# Nanobody edits against a Spo0A homolog

This site on the stage 0 sporulation protein A homolog from Desulfitobacteriaceae sets nonpolar helical side chains beside loops bearing both charges. A nanobody must cover the former while accommodating polar groups that otherwise bond to water. All structures and binding effects here come from computation rather than measurement.

Target: MLTAGLNISLCDDGALQRAYVKLIIQDYESRCGVRFNLYEFSSGEELLEKFNENPNLFDLFFLDHRMKKITGLEAASSIRQRNKACHIVFITASEEQEDFAAVSPLRVLNKPAQPAAIWDILDKVSAEKVSCSHSG

Starting nanobody: EVQLVESGGGLVQPGRSLTLSCAASGFISGGSLMGWYRQAPGKQRELVAAIYSRLSTVADSVKGRFTISRDNAKNSIYLQMNSLRPEDTALYYCARVDFPPEQYPLPVWGQGTQVTVSS

Computed backbone of the complex, before any changes:
Amino acid sequence: MLTAGLNISLCDDGALQRAYVKLIIQDYESRCGVRFNLYEFSSGEELLEKFNENPNLFDLFFLDHRMKKITGLEAASSIRQRNKACHIVFITASEEQEDFAAVSPLRVLNKPAQPAAIWDILDKVSAEKVSCSHSG
Amino acid sequence: EVQLVESGGGLVQPGRSLTLSCAASGFISGGSLMGWYRQAPGKQRELVAAIYSRLSTVADSVKGRFTISRDNAKNSIYLQMNSLRPEDTALYYCARVDFPPEQYPLPVWGQGTQVTVSS
């Protein structure tokens, strides 16, 4: 049967850290028989440029917080001004003491994000669009 | 303290292959996130391959030509580069990111090994 893919933003200025999340998502795609559209950004500025072209493009954002110019929280604040339906997940260092709740994130994960946590998020967001087979 | 030492670079003709090695001082567990970057003159450093546990990925620009692997017994990762092109000419760096529980994870870099693809 046809499976609908999510449009997923991966935003982290560390390319290796961004590739880590990508690897986990790709493992999910293989095991669940789905295909996502992954969009990679190395800065909040790059992310917002693409987002502002089409504020309804992305279903799910994975955001690092500490980035050189604008932070993940600042990027998420801009996103929320135009899109309240998309899902935002922060993947951040454990020592950070920011008020992420202000932007209504789906989850805030500490680095390194555990594969099970990422898979749970993918299950939840996919269930809102098209069911993916899950444990059970 | 981790030190990374790259080797295996050199001058090769287009279409040939090279294998780069990165030996780490200190323990590499299956949970270490490692990869290869490259930097051509006047360009930004770019990630070309990453490996975590048994999972690996390569950049679109080298897909089908480059493969990354790990040998935990030798405390090393490798980059197999096939069908080399002049645009692959760059200084290649090994990188490792550890996720310390109380610190922001930053990559540790090696000094690099030069790959030059020229007829």

Numbering is sequential along each chain, not by an antibody scheme, and residues are the binder's unless marked as target. Initially, L33, Y37, L47 and V97 surround target L16, CDR2 lies along target Y20, L23 and D27, and CDR3 reaches target Q17, R66 and P112. Each design is built on the reference, the best design so far.

Design 1. Following S56->T and P105->E, the binder is predicted to bind more strongly. Position 56 still only grazes target L23, while position 105 loses its backbone hydrogen bond to target Q17. These contacts do not explain the gain. Both edits enter the reference.

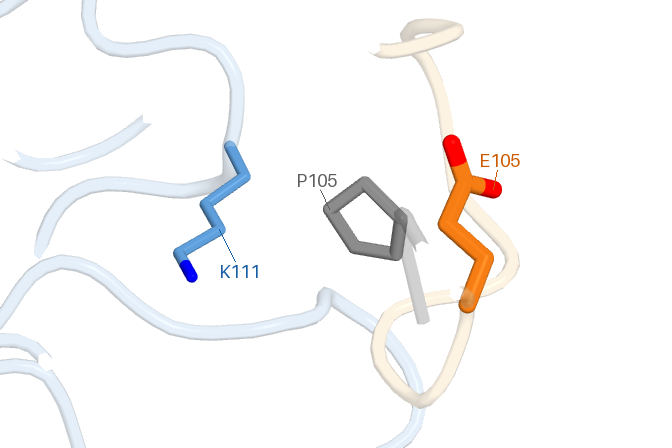
P105->E is shown with target K111, with the old side chain gray, the new one orange and target residues blue. The close-ups each come from a single predicted structure, whose polar contacts are dashed; some don't hold up in repeat predictions, and the text doesn't count them.

Design 2. The R54->K, P101->A, Y104->D form is modelled to perform on a par with the reference. K54 gives up a salt bridge to target D27 but escapes the like charge of target R31, changes that may cancel. Position 101 remains peripheral, and neither residue at 104 holds a steady contact. The reference is unchanged.

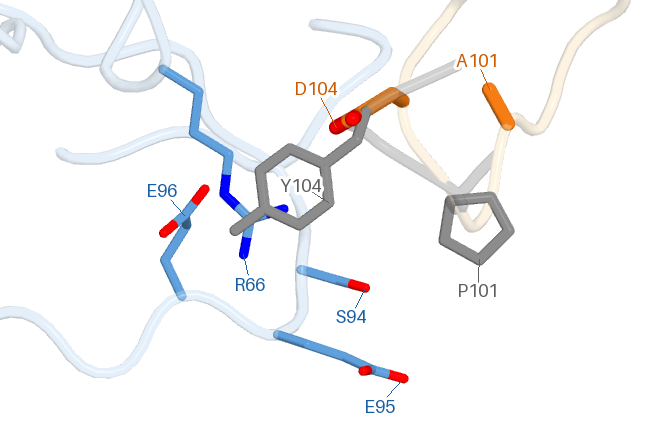
Y104->D and P101->A are shown with target R66, S94, E95 and E96.

Design 3. According to the prediction, the T57->S, Q103->G, P107->Y variant binds better than the reference. S57 keeps the contact with target L23. Previously unengaged positions now form hydrogen bonds: the G103 backbone to target S94 and E95, and Y107 to target Q17. Y104 also settles against target A93 and E95, and E105 bonds to target Q17. Glycine's flexibility may let the loop fit closer, although no edit is isolated. All three are carried forward.

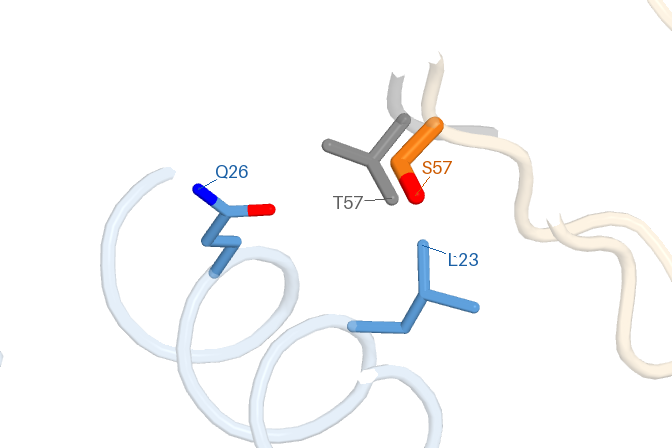
T57->S is shown with target L23 and Q26.

Design 4. In the presence of Y52->R, S53->Y and E102->G, predicted binding appears greatly diminished. R52 stays against target Y20 and adds a hydrogen bond, Y53 merely brushes that ring, and Y104 leaves target A93 and E95. The new bond may be poor compensation for aromatic packing. The edits are dropped.

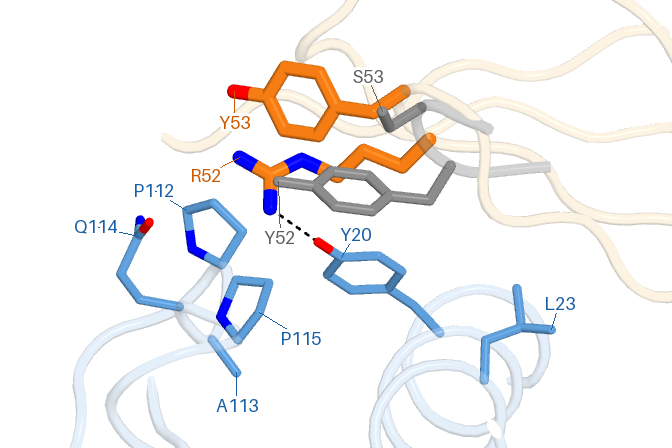
Y52->R and S53->Y are shown with target Y20, L23, P112 and P115.

Design 5. Following A50->V, S57->R and Y107->V, the binder is expected to bind more weakly. V50 fits more closely against target L16, A19 and L23, and R57 trades target L23 for a hydrogen bond to target Q26. However, valine cannot replace the Y107 hydrogen bond, and V97 and E105 also release target Q17, which may outweigh the added packing. The reference stands.

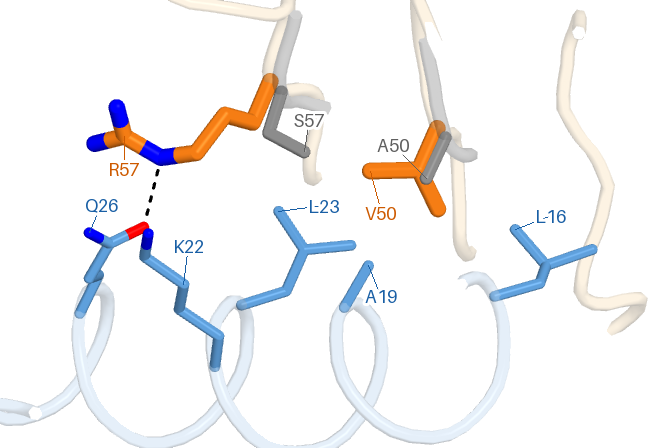
A50->V and S57->R are shown with target L16, A19, L23 and Q26.

Design 6. The A95->G, F99->M, Y107->F form is computed to perform far worse than the reference. No reliable placement emerges, so the new contacts are unknown. Plausible costs are the F99 ring that lay against target K111 and P112, and the Y107 hydroxyl available to target Q17. None of the edits is kept.

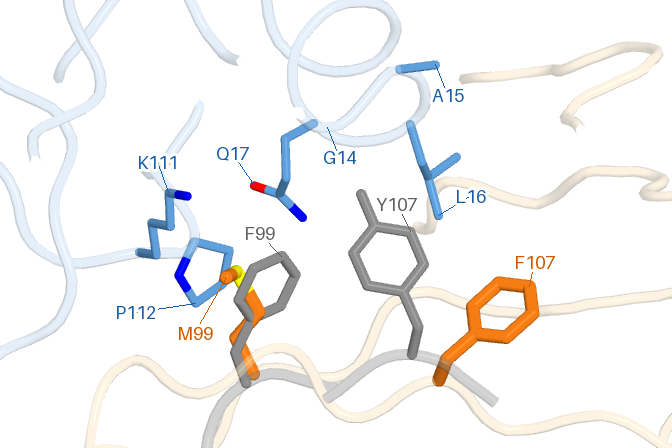
F99->M and Y107->F are shown with target L16, Q17, K111 and P112.

Design 7. According to the prediction, the R54->G, F99->L, Y107->S variant binds much worse than the reference. G54 avoids target R31, but L99 exchanges target K111 for target Y20, and the short S107 misses target Q17. V97 and Y104 also lose contacts, suggesting a general loosening of CDR3. The variant is set aside.

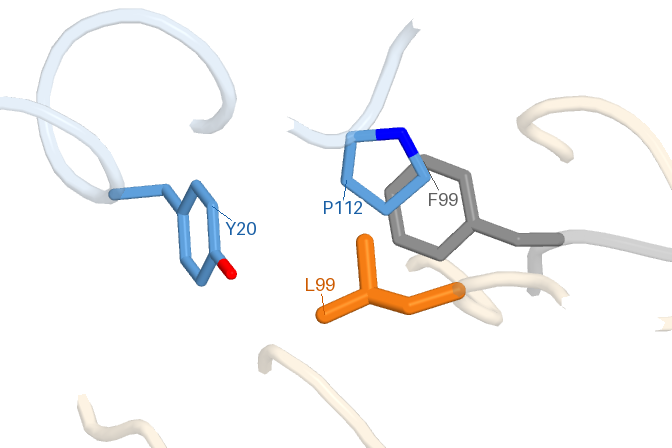
F99->L is shown with target Y20 and P112, the old binder overlaid on the new pose.

Design 8. In the presence of S53->Y and E102->G, modelled binding appears diminished. Neither position makes firm contact before or after, yet Y104 leaves target A93 and E95, and E105 loses its bond to target Q17, suggesting an indirect effect on loop shape. The larger loss in design 4, which differs only by Y52->R, points to a separate cost for that edit. The reference is retained.

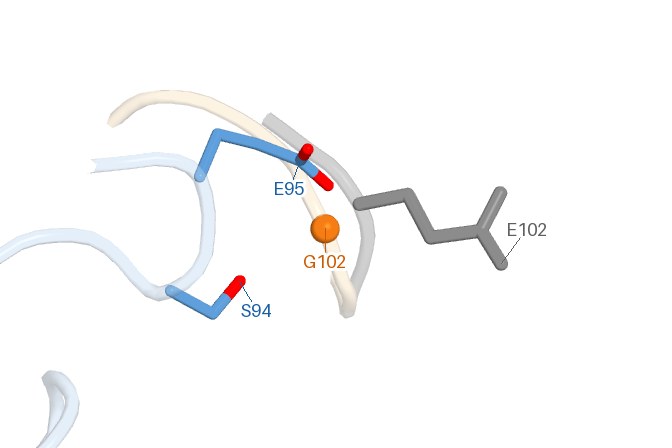
E102->G is shown with target S94 and E95.

Design 9. Following L55->S, F99->L and E102->R, the binder is predicted to bind far more weakly. S55 keeps target L23 but loses target D27, L99 loses target K111, and R102 finds no stable partner. The binder shifts, gaining CDR2 contacts while Y104 leaves target A93 and E95. Smaller side chains at 55 and 99 may hold the original orientation poorly. The edits are discarded.

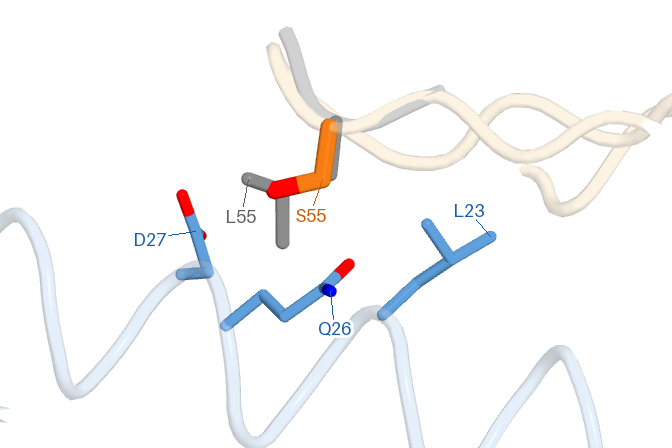
L55->S is shown with target L23, Q26 and D27, the old binder overlaid on the new pose.

Design 10. The Y52->D, L55->I, Y104->R form is modelled to perform far worse than the reference. Its position on the target is uncertain. Charges replace the rings that met target Y20 and target R66, A93, E95 and E96, which probably sacrifices packing. The effect of I55 cannot be separated. The reference stays.

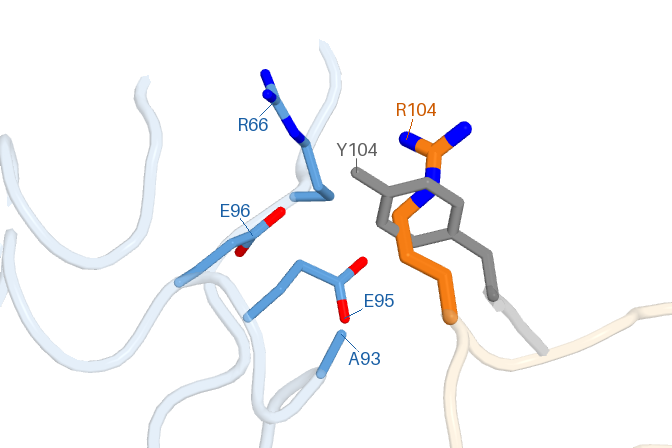
Y104->R is shown with target R66, A93, E95 and E96.

Design 11. According to the prediction, the G35->V, L55->Y, F99->L variant binds much worse than the reference. Y55 extends to target P115, but L99 loses target K111 and the binder moves, separating L33 from target Y20 and Y37 from target L16. Added bulk at 35 or 55 may displace it from the helix. Nothing is carried forward.

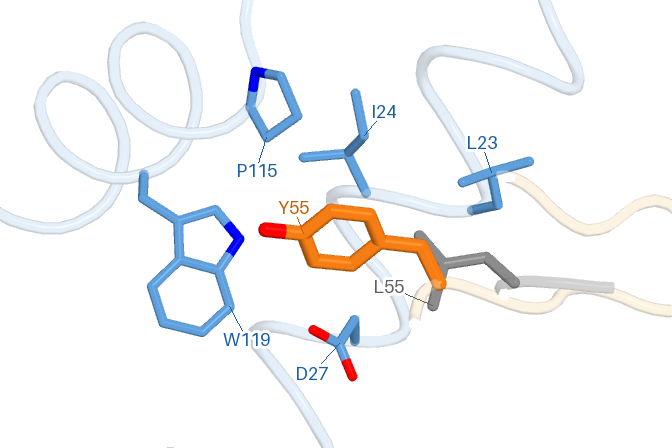
L55->Y is shown with target L23, I24, D27, P115 and W119.

Design 12. In the presence of Y52->R and Y107->S, computed binding appears sharply diminished. The complex is too uncertain for contacts to be read. Removing the tyrosines that met target Y20 and Q17 plausibly weakens CDR2 and CDR3 together. Both edits are dropped.

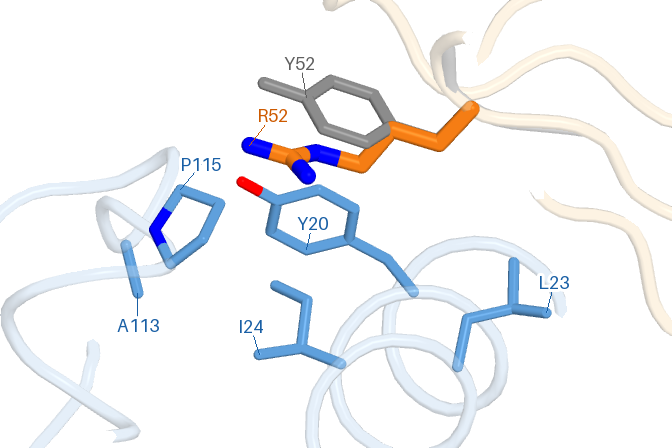
Y52->R is shown with target Y20, L23, I24 and P115, the variant overlaid on the earlier pose.

Design 13. Following R54->S, L55->A and F99->V, the binder is expected to bind far more weakly. S54 removes the like charge near target R31, while A55 loses target D27 and V99 loses target K111. In a shifted pose, Y37 no longer bonds to the backbone of target L16. Lost nonpolar volume may outweigh any charge relief. The reference holds.

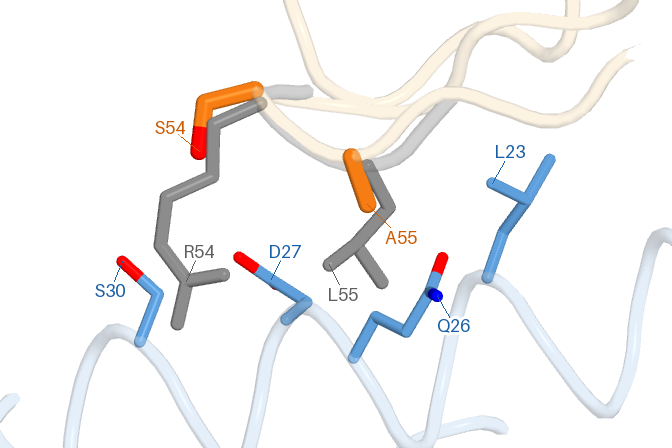
L55->A and R54->S are shown with target L23, Q26, D27 and S30, the old binder overlaid on the new pose.

Design 14. The Y52->R, R54->S form is predicted to perform far worse than the reference. R52 hydrogen-bonds to target Y20, S54 has no lasting contact, and L55 parts from target D27. As in design 4, arginine seems a poor substitute for a ring here, despite its extra bond. Neither edit is kept.

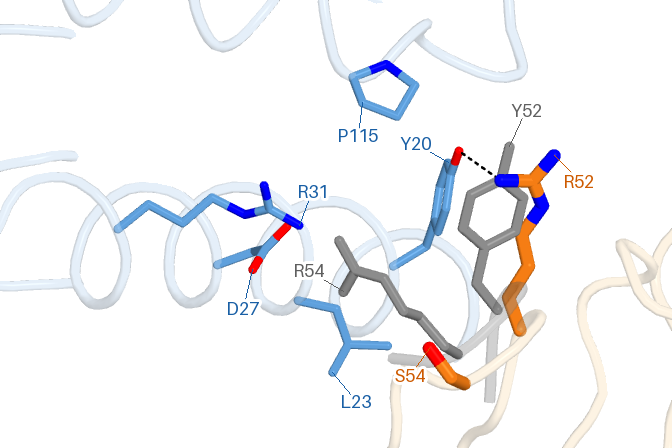
Y52->R and R54->S are shown with target Y20, L23, D27 and R31.

Design 15. According to the prediction, the R54->H, A95->Q, E105->Q variant binds worse than the reference. H54 only skims target D27, and Q95 gains contact with target L16. Q105 still bonds to target Q17 and avoids repulsion from target D64, but cannot form the salt bridge E105 makes with target K111. That loss, with reduced V97 and Y104 packing, may explain the decline. The edits are not adopted.

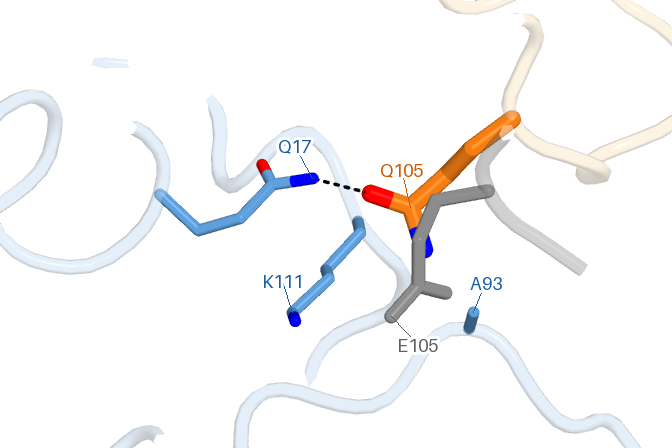
E105->Q is shown with target Q17, A93 and K111.

Design 16. In the presence of F99->L, Y104->S and Y107->S, predicted binding appears greatly diminished. L99 loses target K111, S104 abandons the patch around target R66 and E95, and S107 misses target Q17. The binder repositions and the E105 salt bridge breaks, consistent with these rings jointly seating CDR3. The reference is unchanged.

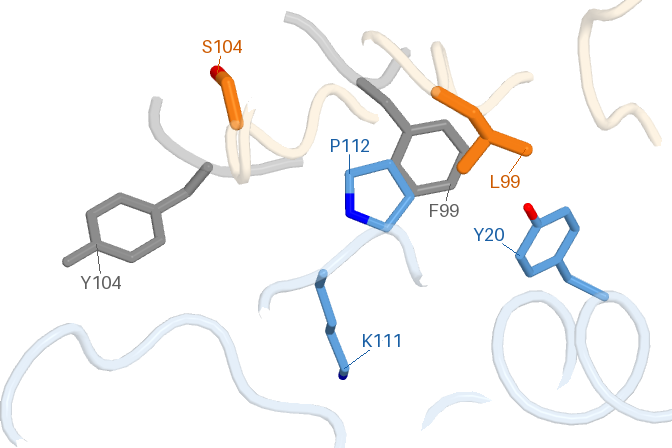
F99->L and Y104->S are shown with target Y20, K111 and P112, the old binder overlaid on the new pose.

The best overall is design 3, carrying S56->T, T57->S, Q103->G, P105->E and P107->Y. It is predicted to bind far better than the start, with moderate confidence in its interface.

Final nanobody: EVQLVESGGGLVQPGRSLTLSCAASGFISGGSLMGWYRQAPGKQRELVAAIYSRLTSVADSVKGRFTISRDNAKNSIYLQMNSLRPEDTALYYCARVDFPPEGYELYVWGQGTQVTVSS

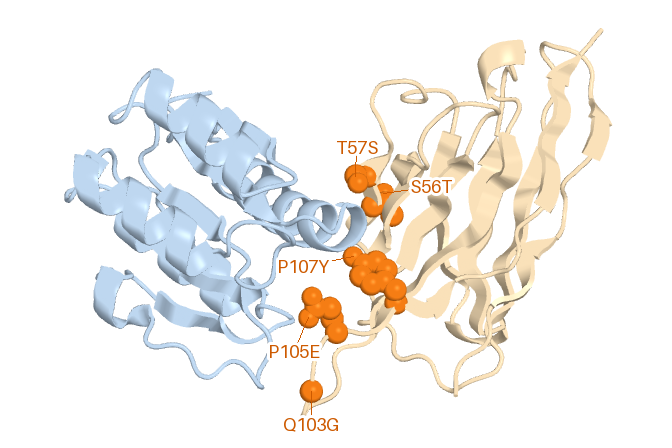
The final complex shows the target in pale blue and the binder in pale orange, with side chains that differ from the start as orange spheres.

The predictions favor nonpolar cover for target L16, Y20 and L23, supplied by L33, Y37, L47, Y52, L55 and V97. They particularly favor aromatic rings at 52, against target Y20, and at 99, against target K111 and P112. Every large loss includes an edit at one of these positions, although always alongside others. At the polar edge they favor glycine at 103 for backbone hydrogen bonds, tyrosine at 104 for broad packing, an acid at 105 facing target K111, and tyrosine at 107 bonding to target Q17. These assignments are inferred from grouped edits. The predictions disfavor charge at 52, smaller side chains in place of the CDR3 rings, resizing L55, and new contacts won at the expense of those around target Q17.